# Nanobody mutations against a Sinorhizobium phage ABA sandwich protein

A helical histidine, with a small alanine beside it, marked the site studied on this phage ABA sandwich domain-containing protein from Sinorhizobium. The binder was a 120-residue nanobody, numbered sequentially along its chain. All structures and outcomes here were model predictions, and none was tested experimentally.

Target sequence (possibly a single domain): MDLQRVLKRLENADSPSRSLDAAIAEVIGWKKRVEETTDPKTGEKRVRTLWLVPAGDDVGRVPHYTSNLQDAFDLAHAIRPSQTGGCSWVDGRGTAIIGEGEYVPAPSPALALCIAALRILQSEQPRAASG

Starting nanobody: QVQLQESGGGLVQPGGSLRLSCAASGSISYILAMGWYRQAPGKQREQVATILGDSIVTYADSVKGRFTISRDNAKNTVYLQMNSLKPEDTAVYYCNARYINRDGRQQDSWGQGTQVTVSS

Predicted structure:
């Protein structure tokens, strides 16, 4: 899933979710591996999803980007350290801004920060979609 | 406690080329991002090029088309190939790594810097 499609999903989301976290993770270099095993006694097939860390072969846990403020900040910092920014909330809904970007509203502060961070990444890519 | 070792700086004439290297060592779970920053005398440090994961690359506008960042994941090493160098590229170049330590926390490490001087 490309960055523009992930951003659209985040901007249209009603809530944080692990599915959104996984989509963000794939953008930044996490790799999904599906393992299938068969129980030798029953013949039952089991499917297990593993996530490999960016630029490596180790299995890790995808951060909770959309629901955990520290994980959302770590995402923003990884994309562009030394940014000035802010995050606020009212009744659980969030607003975030990074640098001279626009204020980003979202259903949670962490999700708002994720959207703000990924918009910076999109603006730095040569083939960002128009408008 | 990650140590970054930069190399490859020096004096070069305008139009010349240099290749910077930065190797990360120490207690690392994985490196999320590596990059190059520079600071000229009297100026603030600026981002030159970064690589997030193994494929997402960002360049400053002033270096696009002249500089290329690449990464060797097996060696935890990042390179900056600098071509068509100009006097305004003169600066101390710093390597940065954003990594996950063994406790699962994201941390930064910075190198001590390597001088690049472009002059006649």
């Amino acid at each position: 899933m490309d960055l523009q499609r992930v951003l659209k999903r985040l901007e249209n989301a009603d809530s944080p979710s692990r599915s959104l976290d996984a989509a963000i993770a794939e953008v930044i270099g996490w790799k999904k591996r599906v393992e299938e095993t068969t129980d030798p006694k029953t013949g039952e097939k089991r499917v297990r999803t593993l996530w490999l860390v960016p630029a490596g072969d180790d299995v890790g846990r995808v951060p909770h980007y959309t629901s955990n403020l520290q994980d959302a900040f770590d995402l923003a910092h990884a994309i562009r350290p030394s940014q000035t920014g802010g995050c606020s909330w009212v009744d659980g809904r969030g607003t975030a801004i990074i640098g001279e970007g626009e204020y980003v509203p979202a259903p949670s502060p962490a999700l708002a920060l994720c959207i703000a961070a990924l918009r910076i990444l999109q603006s730095e890519q040569p083939r960002a979609a128009s408008g | 406690q990650v140590q970054l070792q930069e190399s490859g700086g020096g004096l070069v004439q305008p139009g010349g080329s240099l290749r910077l290297s930065c190797a990360a060592s120490g207690s690392i779970s994985y490196i999320l991002a590596m990059g190059w920053y520079r600071q000229a005398p009297g100026k603030q440090r600026e981002q030159v090029a970064t690589i997030l994961g193994d494929s997402i690359v960002t360049y400053a506008d002033s270096v696009k088309g002249r500089f290329t960042i690449s990464r060797d994941n097996a060696k935890n090493t990042v390179y900056l190939q600098m071509n068509s160098l100009k006097p305004e590229d003169t600066a101390v170049y710093y390597c940065n790594a954003r990594y996950i330590n063994r406790d699962g926390r994201q941390q930064d490490s910075w190198g001590q810097g390597t001088q690049v001087t472009v002059s006649s």

The starting design was the first running best. Its CDR1 lay against the target's V53–P54 loop, its CDR2 against helical V27, I28 and L121, and its CDR3 against helical D74, H77 and A78.

## Y to D at position 30, A to V at position 33

The short version for D30 with V33: likely much worse binding. In CDR1, Y30 had packed against target V53 and P54, while A33 had grazed A78. The mutant gave no reliable pose, but trading a ring for a charge beside nonpolar residues was a plausible cost.

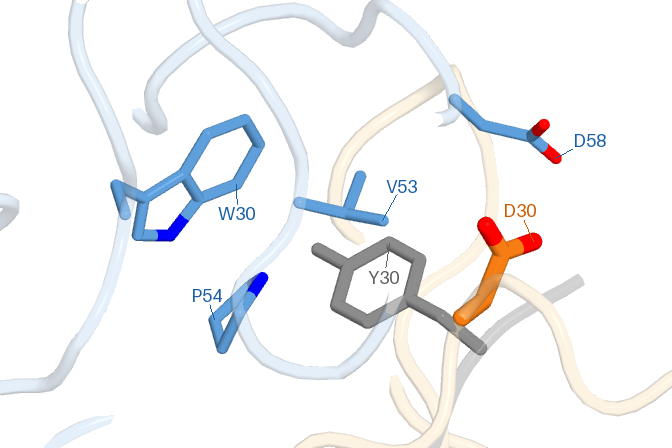
Y to D at position 30 near target V53 and P54, with the old side chain gray, the new one orange and target residues blue. Throughout, dashed lines are the polar contacts of just the one model drawn; a bond that most other predictions lack is treated as absent in the text.

## A to S at position 33, I to V at position 56

With S33 and V56, binding dropped sharply, per the model. I56 in CDR2 had rested on target V27 and L121. Valine shortened its reach, and serine put a hydroxyl near target A78. Without a dependable pose, neither could be singled out.

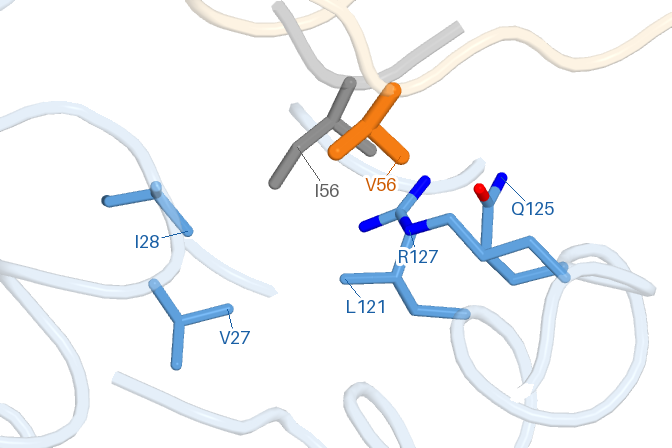
I to V at position 56, near target V27, I28 and L121.

## Y to L at position 30, G to V at position 53

The L30/V53 mutant was predicted to bind far worse than the running best. G53 in CDR2 had lightly touched target I28, P54 and A55, where a branched side chain might not fit. The Y30 ring was also gone, and the complex could not be placed confidently.

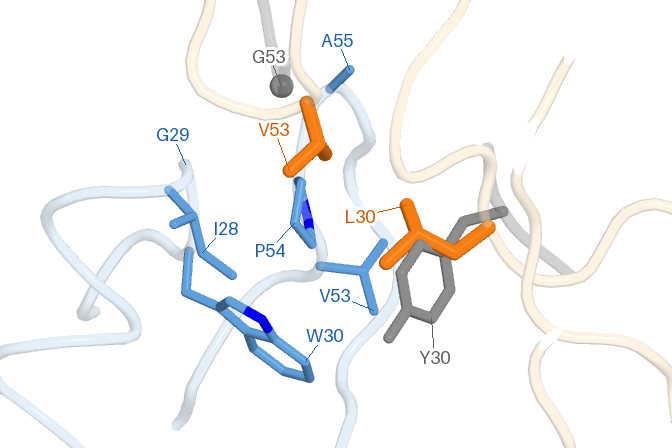
Y to L at position 30 and G to V at position 53, overlaid on the earlier pose near target I28, V53, P54 and A55.

## L to V at position 32, D to T at position 108

In the V32/T108 mutant, modelled binding was weaker than in the running best. L32 had packed on target P54 and A78, whereas the shorter valine only brushed I28 and A78. In CDR3, T108 lost the aspartate's hydrogen bond to target H77. Binder R98 gained a salt bridge to target D74, apparently too little to compensate.

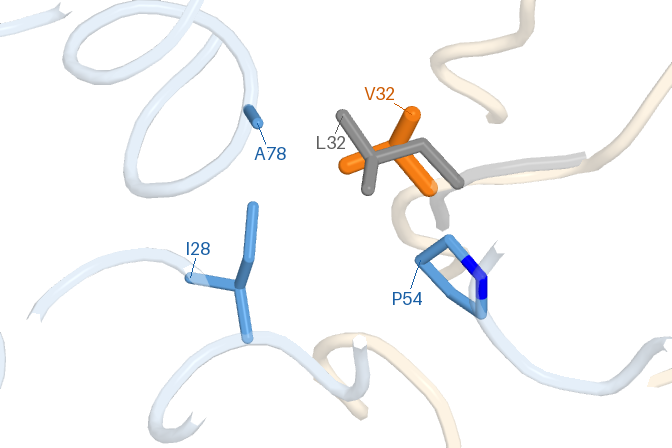
L to V at position 32, near target I28, P54 and A78.

## Y to F at position 30, L to W at position 32

F30 with W32 made for a much worse predicted binder, with no trustworthy pose. Phenylalanine removed only a hydroxyl, so the likelier problem was tryptophan crowding the space between target P54 and A78, though neither was tested alone.

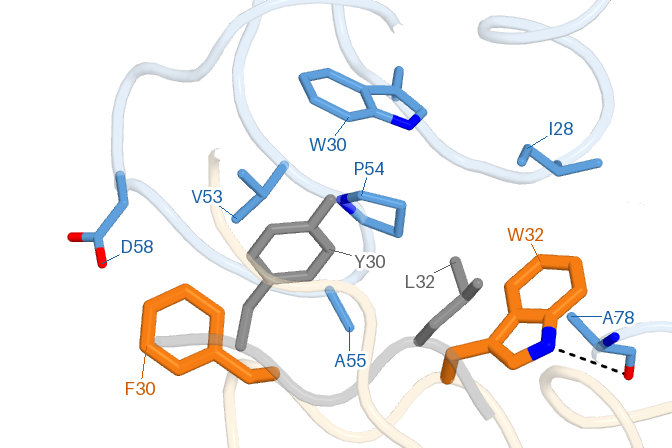
L to W at position 32 and Y to F at position 30, near target V53, P54 and A78.

## Y to E at position 30, L to I at position 32, G to A at position 53, Q to I at position 106

The E30/I32/A53/I106 mutant was probably a far worse binder, by the model's estimate. Q106 in CDR3 had hydrogen-bonded to the backbone of target D74, which an isoleucine side chain could not do. Three positions near target P54 also changed, and the uncertain pose left the cause open.

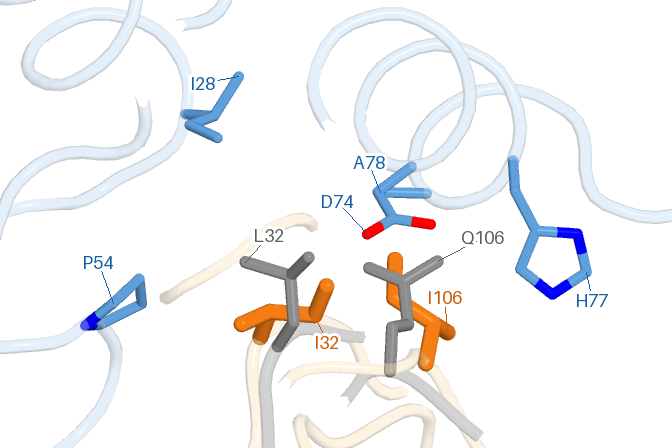
Q to I at position 106 and L to I at position 32, near target P54, D74 and A78.

## L to D at position 52, T to S at position 58

In short, D52 with S58 was expected to bind much worse. In CDR2, L52 had packed on target I28 and A78, and T58 had hydrogen-bonded to E124. No firm pose emerged, but burying a carboxylate against nonpolar residues seemed the larger penalty.

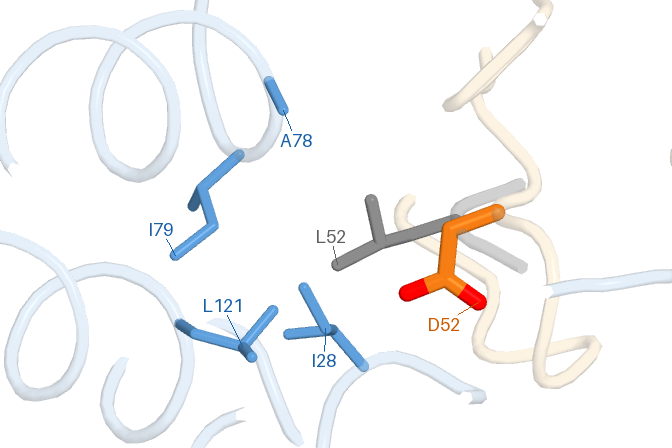
L to D at position 52, overlaid on the earlier pose near target I28, A78, I79 and L121.

## I to F at position 31, A to V at position 33

With F31 and V33, binding rose, per the model, and this mutant became the running best. Valine packed against target A78, which alanine had only grazed, while F31 touched target P54 and A55 lightly. The fuller contact suggested that V33 helped, and that D30 had been the problem in its earlier pairing.

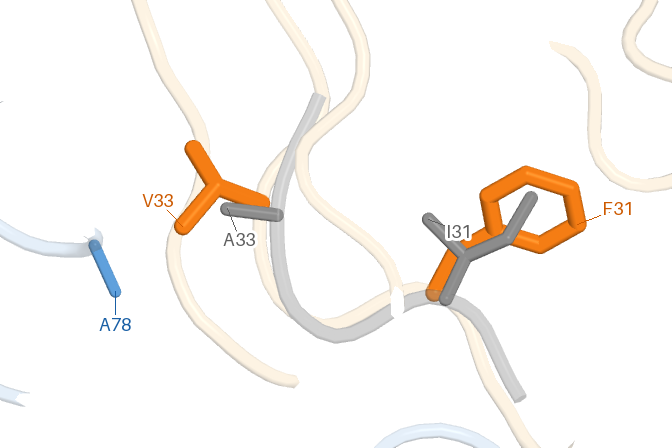
I to F at position 31 and A to V at position 33, with target A78.

## T to I at position 58, Q to N at position 106

The I58/N106 mutant was a far worse predicted binder than the running best. Isoleucine removed a hydroxyl beside target E124, and asparagine might have been too short to reach the D74 backbone. No reliable pose supported either explanation.

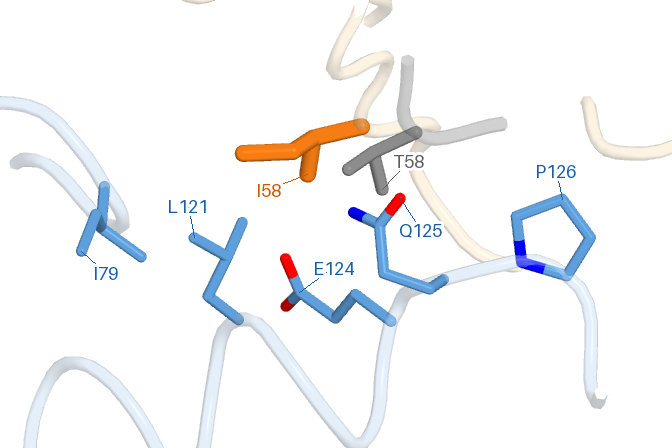
T to I at position 58, near target L121, E124 and Q125.

## I to L at position 56, Y to W at position 99, Q to L at position 106, D to E at position 108

In the L56/W99/L106/E108 mutant, computed binding was far weaker, and the pose shifted. L56 kept target L121 but traded V27 for Q125, and W99 grazed A55. L106 and E108 lost the hydrogen bonds to target D74 and H77, which may have loosened CDR3.

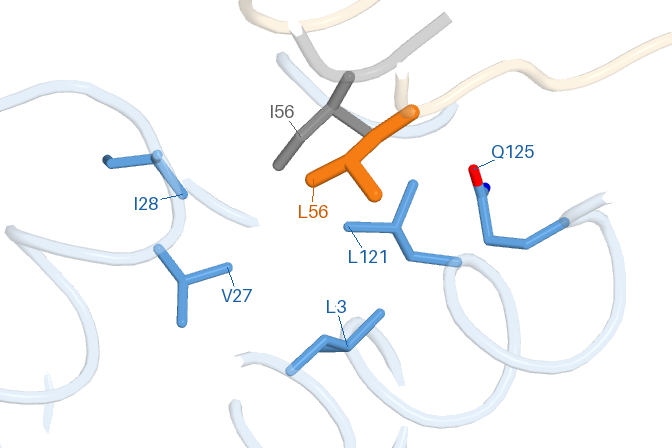
I to L at position 56, near target V27, L121 and Q125.

## G to V at position 53, I to H at position 56

V53 with H56 made for a much worse binder in the model, without a credible pose. Valine again added bulk at the glycine, while histidine brought a polar ring to the nonpolar patch at target V27 and L121. Either could have been responsible.

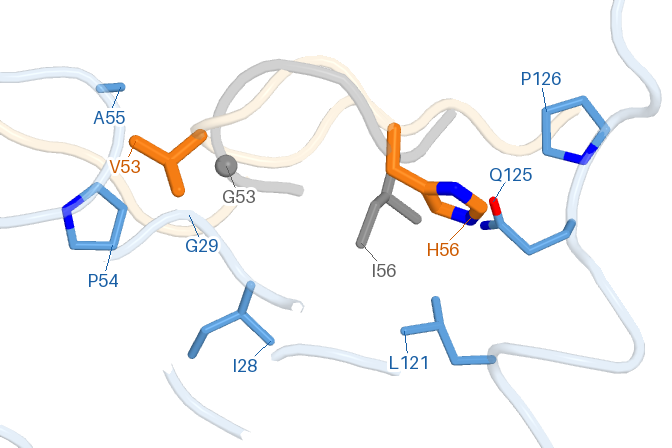
I to H at position 56 and G to V at position 53, overlaid on the earlier pose near target I28, P54 and L121.

## D to N at position 54, R to K at position 98

N54 with K98 was probably a neutral change for predicted binding, and was not kept. N54 in CDR2 lost the salt bridge to target K31 and a backbone hydrogen bond to A55. K98 still packed on target H77, A78 and P81, but without arginine's backbone hydrogen bonds. These polar contacts therefore appeared dispensable.

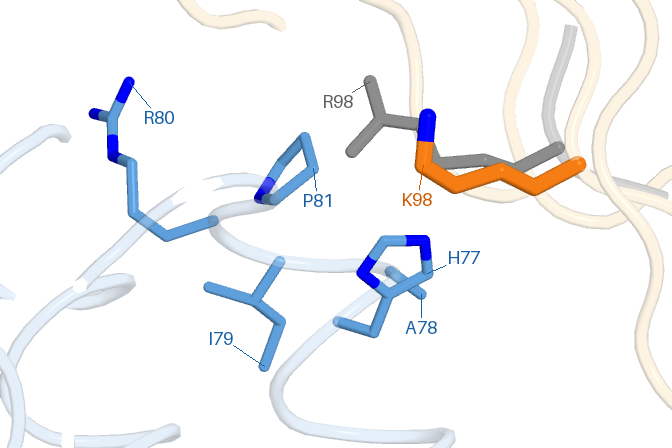
R to K at position 98, near target H77, A78 and P81.

## S to W at position 29, L to Y at position 32, V to I at position 33, D to W at position 54

The short version for W29/Y32/I33/W54: likely far worse binding. All four side chains grew, including the two packed against target A78. Crowding was a reasonable guess, although the model found no convincing pose.

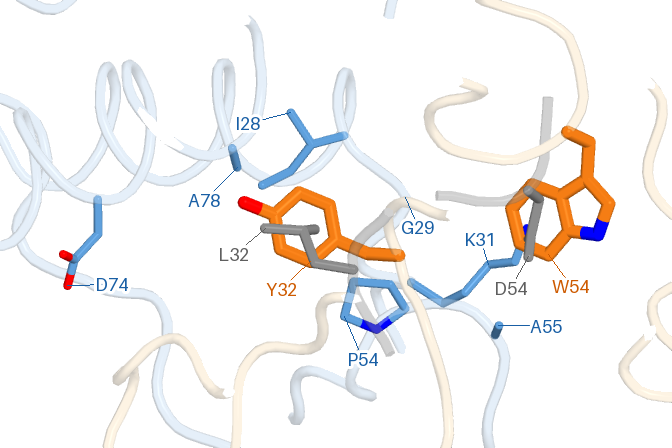
L to Y at position 32 and D to W at position 54, near target K31, P54 and A78.

## I to L at position 56, R to L at position 98

With L56 and L98, binding rose, per the model, giving a new running best. L56 kept target L121 but left V27. L98 packed on target H77 and A78, giving up P81 and the hydrogen bonds. The contacts did not explain the gain, though leucine may have been easier to bury than a charged arginine.

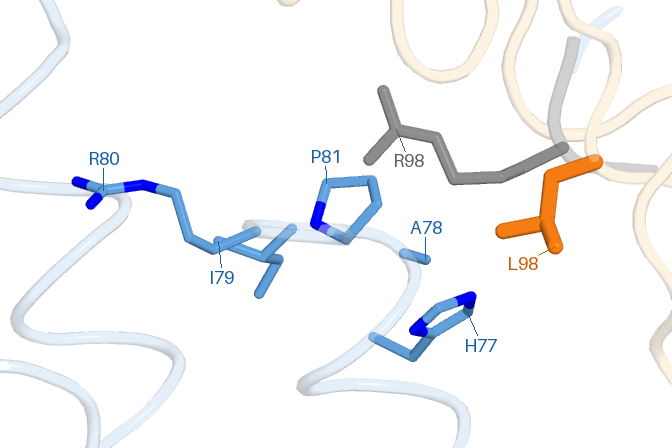
R to L at position 98, near target H77, A78 and P81.

## L to R at position 32, G to A at position 53, D to L at position 54, L to K at position 98

The R32/A53/L54/K98 mutant was predicted to bind far worse than the running best, and its placement was uncertain. K98 had been tolerated earlier, so suspicion fell more on the other mutations, especially a charged arginine between target P54 and A78.

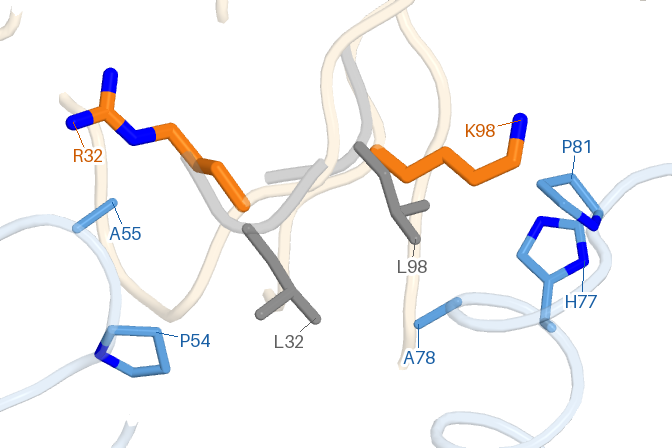
L to R at position 32 and L to K at position 98, overlaid on the earlier pose near target P54, H77 and A78.

## F to W at position 31, V to H at position 33

In the W31/H33 mutant, modelled binding was much weaker. W31 still only skimmed target P54 and A55. H33 replaced valine's packing on target A78 with a backbone hydrogen bond and reached P81. Binder D54 regained its salt bridge, but L56 lost target L121, suggesting that the larger rings disturbed the fit.

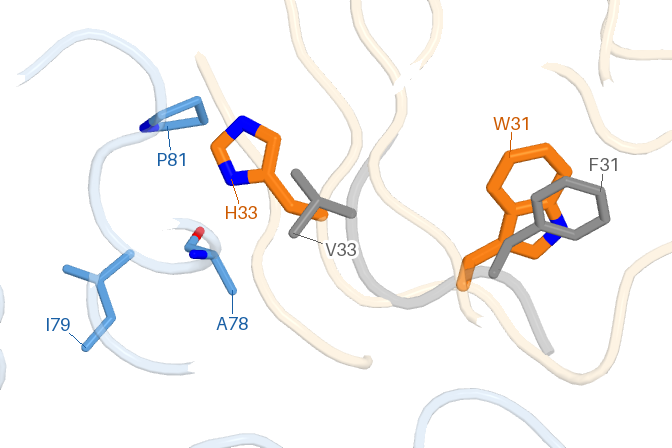
V to H at position 33 and F to W at position 31, near target A78, I79 and P81.

## I to F at position 28, F to I at position 31, V to I at position 57, Y to W at position 99

F28/I31/I57/W99 made for a better predicted binder and became the running best. F28 and W99, like their predecessors, made no lasting target contact. The restored I31 brushed target P54 and A55, and I57 brushed Q125 instead of E124. Binder L52 gained packing on target A78, but the contacts gave no clear cause.

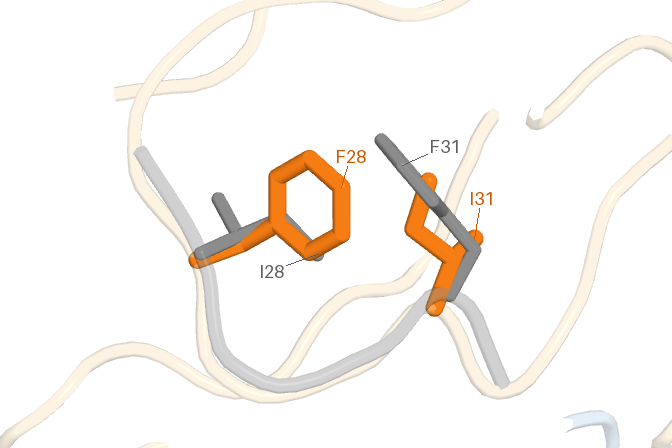
F to I at position 31 and I to F at position 28, with no target residue close enough to be drawn.

## The resulting design and the site's preferences

That mutant was the overall best, with a confidently modelled interface and far better predicted binding than the start. It carried F28, V33, L56, I57, L98 and W99.

Final nanobody: QVQLQESGGGLVQPGGSLRLSCAASGSFSYILVMGWYRQAPGKQREQVATILGDSLITYADSVKGRFTISRDNAKNTVYLQMNSLKPEDTAVYYCNALWINRDGRQQDSWGQGTQVTVSS

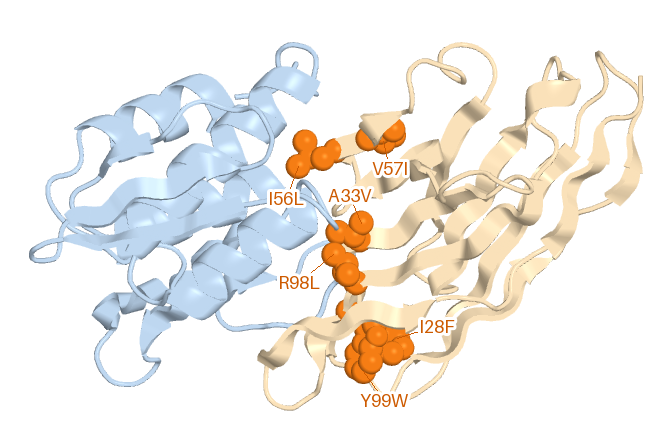
The final complex, with the target pale blue, the binder pale orange and side chains differing from the start as orange spheres.

The predictions favored moderately sized nonpolar side chains around target A78, supplied by binder V33, L52 and L98. They also favored Y30 and L32 against the target's V53–P54 loop, an aliphatic residue at binder position 56 against L121, and glycine at binder position 53.

Among polar contacts, they favored keeping binder Q106 and D108 hydrogen-bonded to target D74 and H77, while the salt bridge to target K31 appeared optional. They disfavored charges at binder positions 30, 32 and 52, rings at 32 and 33, and any side chain at 53. Because every mutant combined mutations, each preference remained an inference.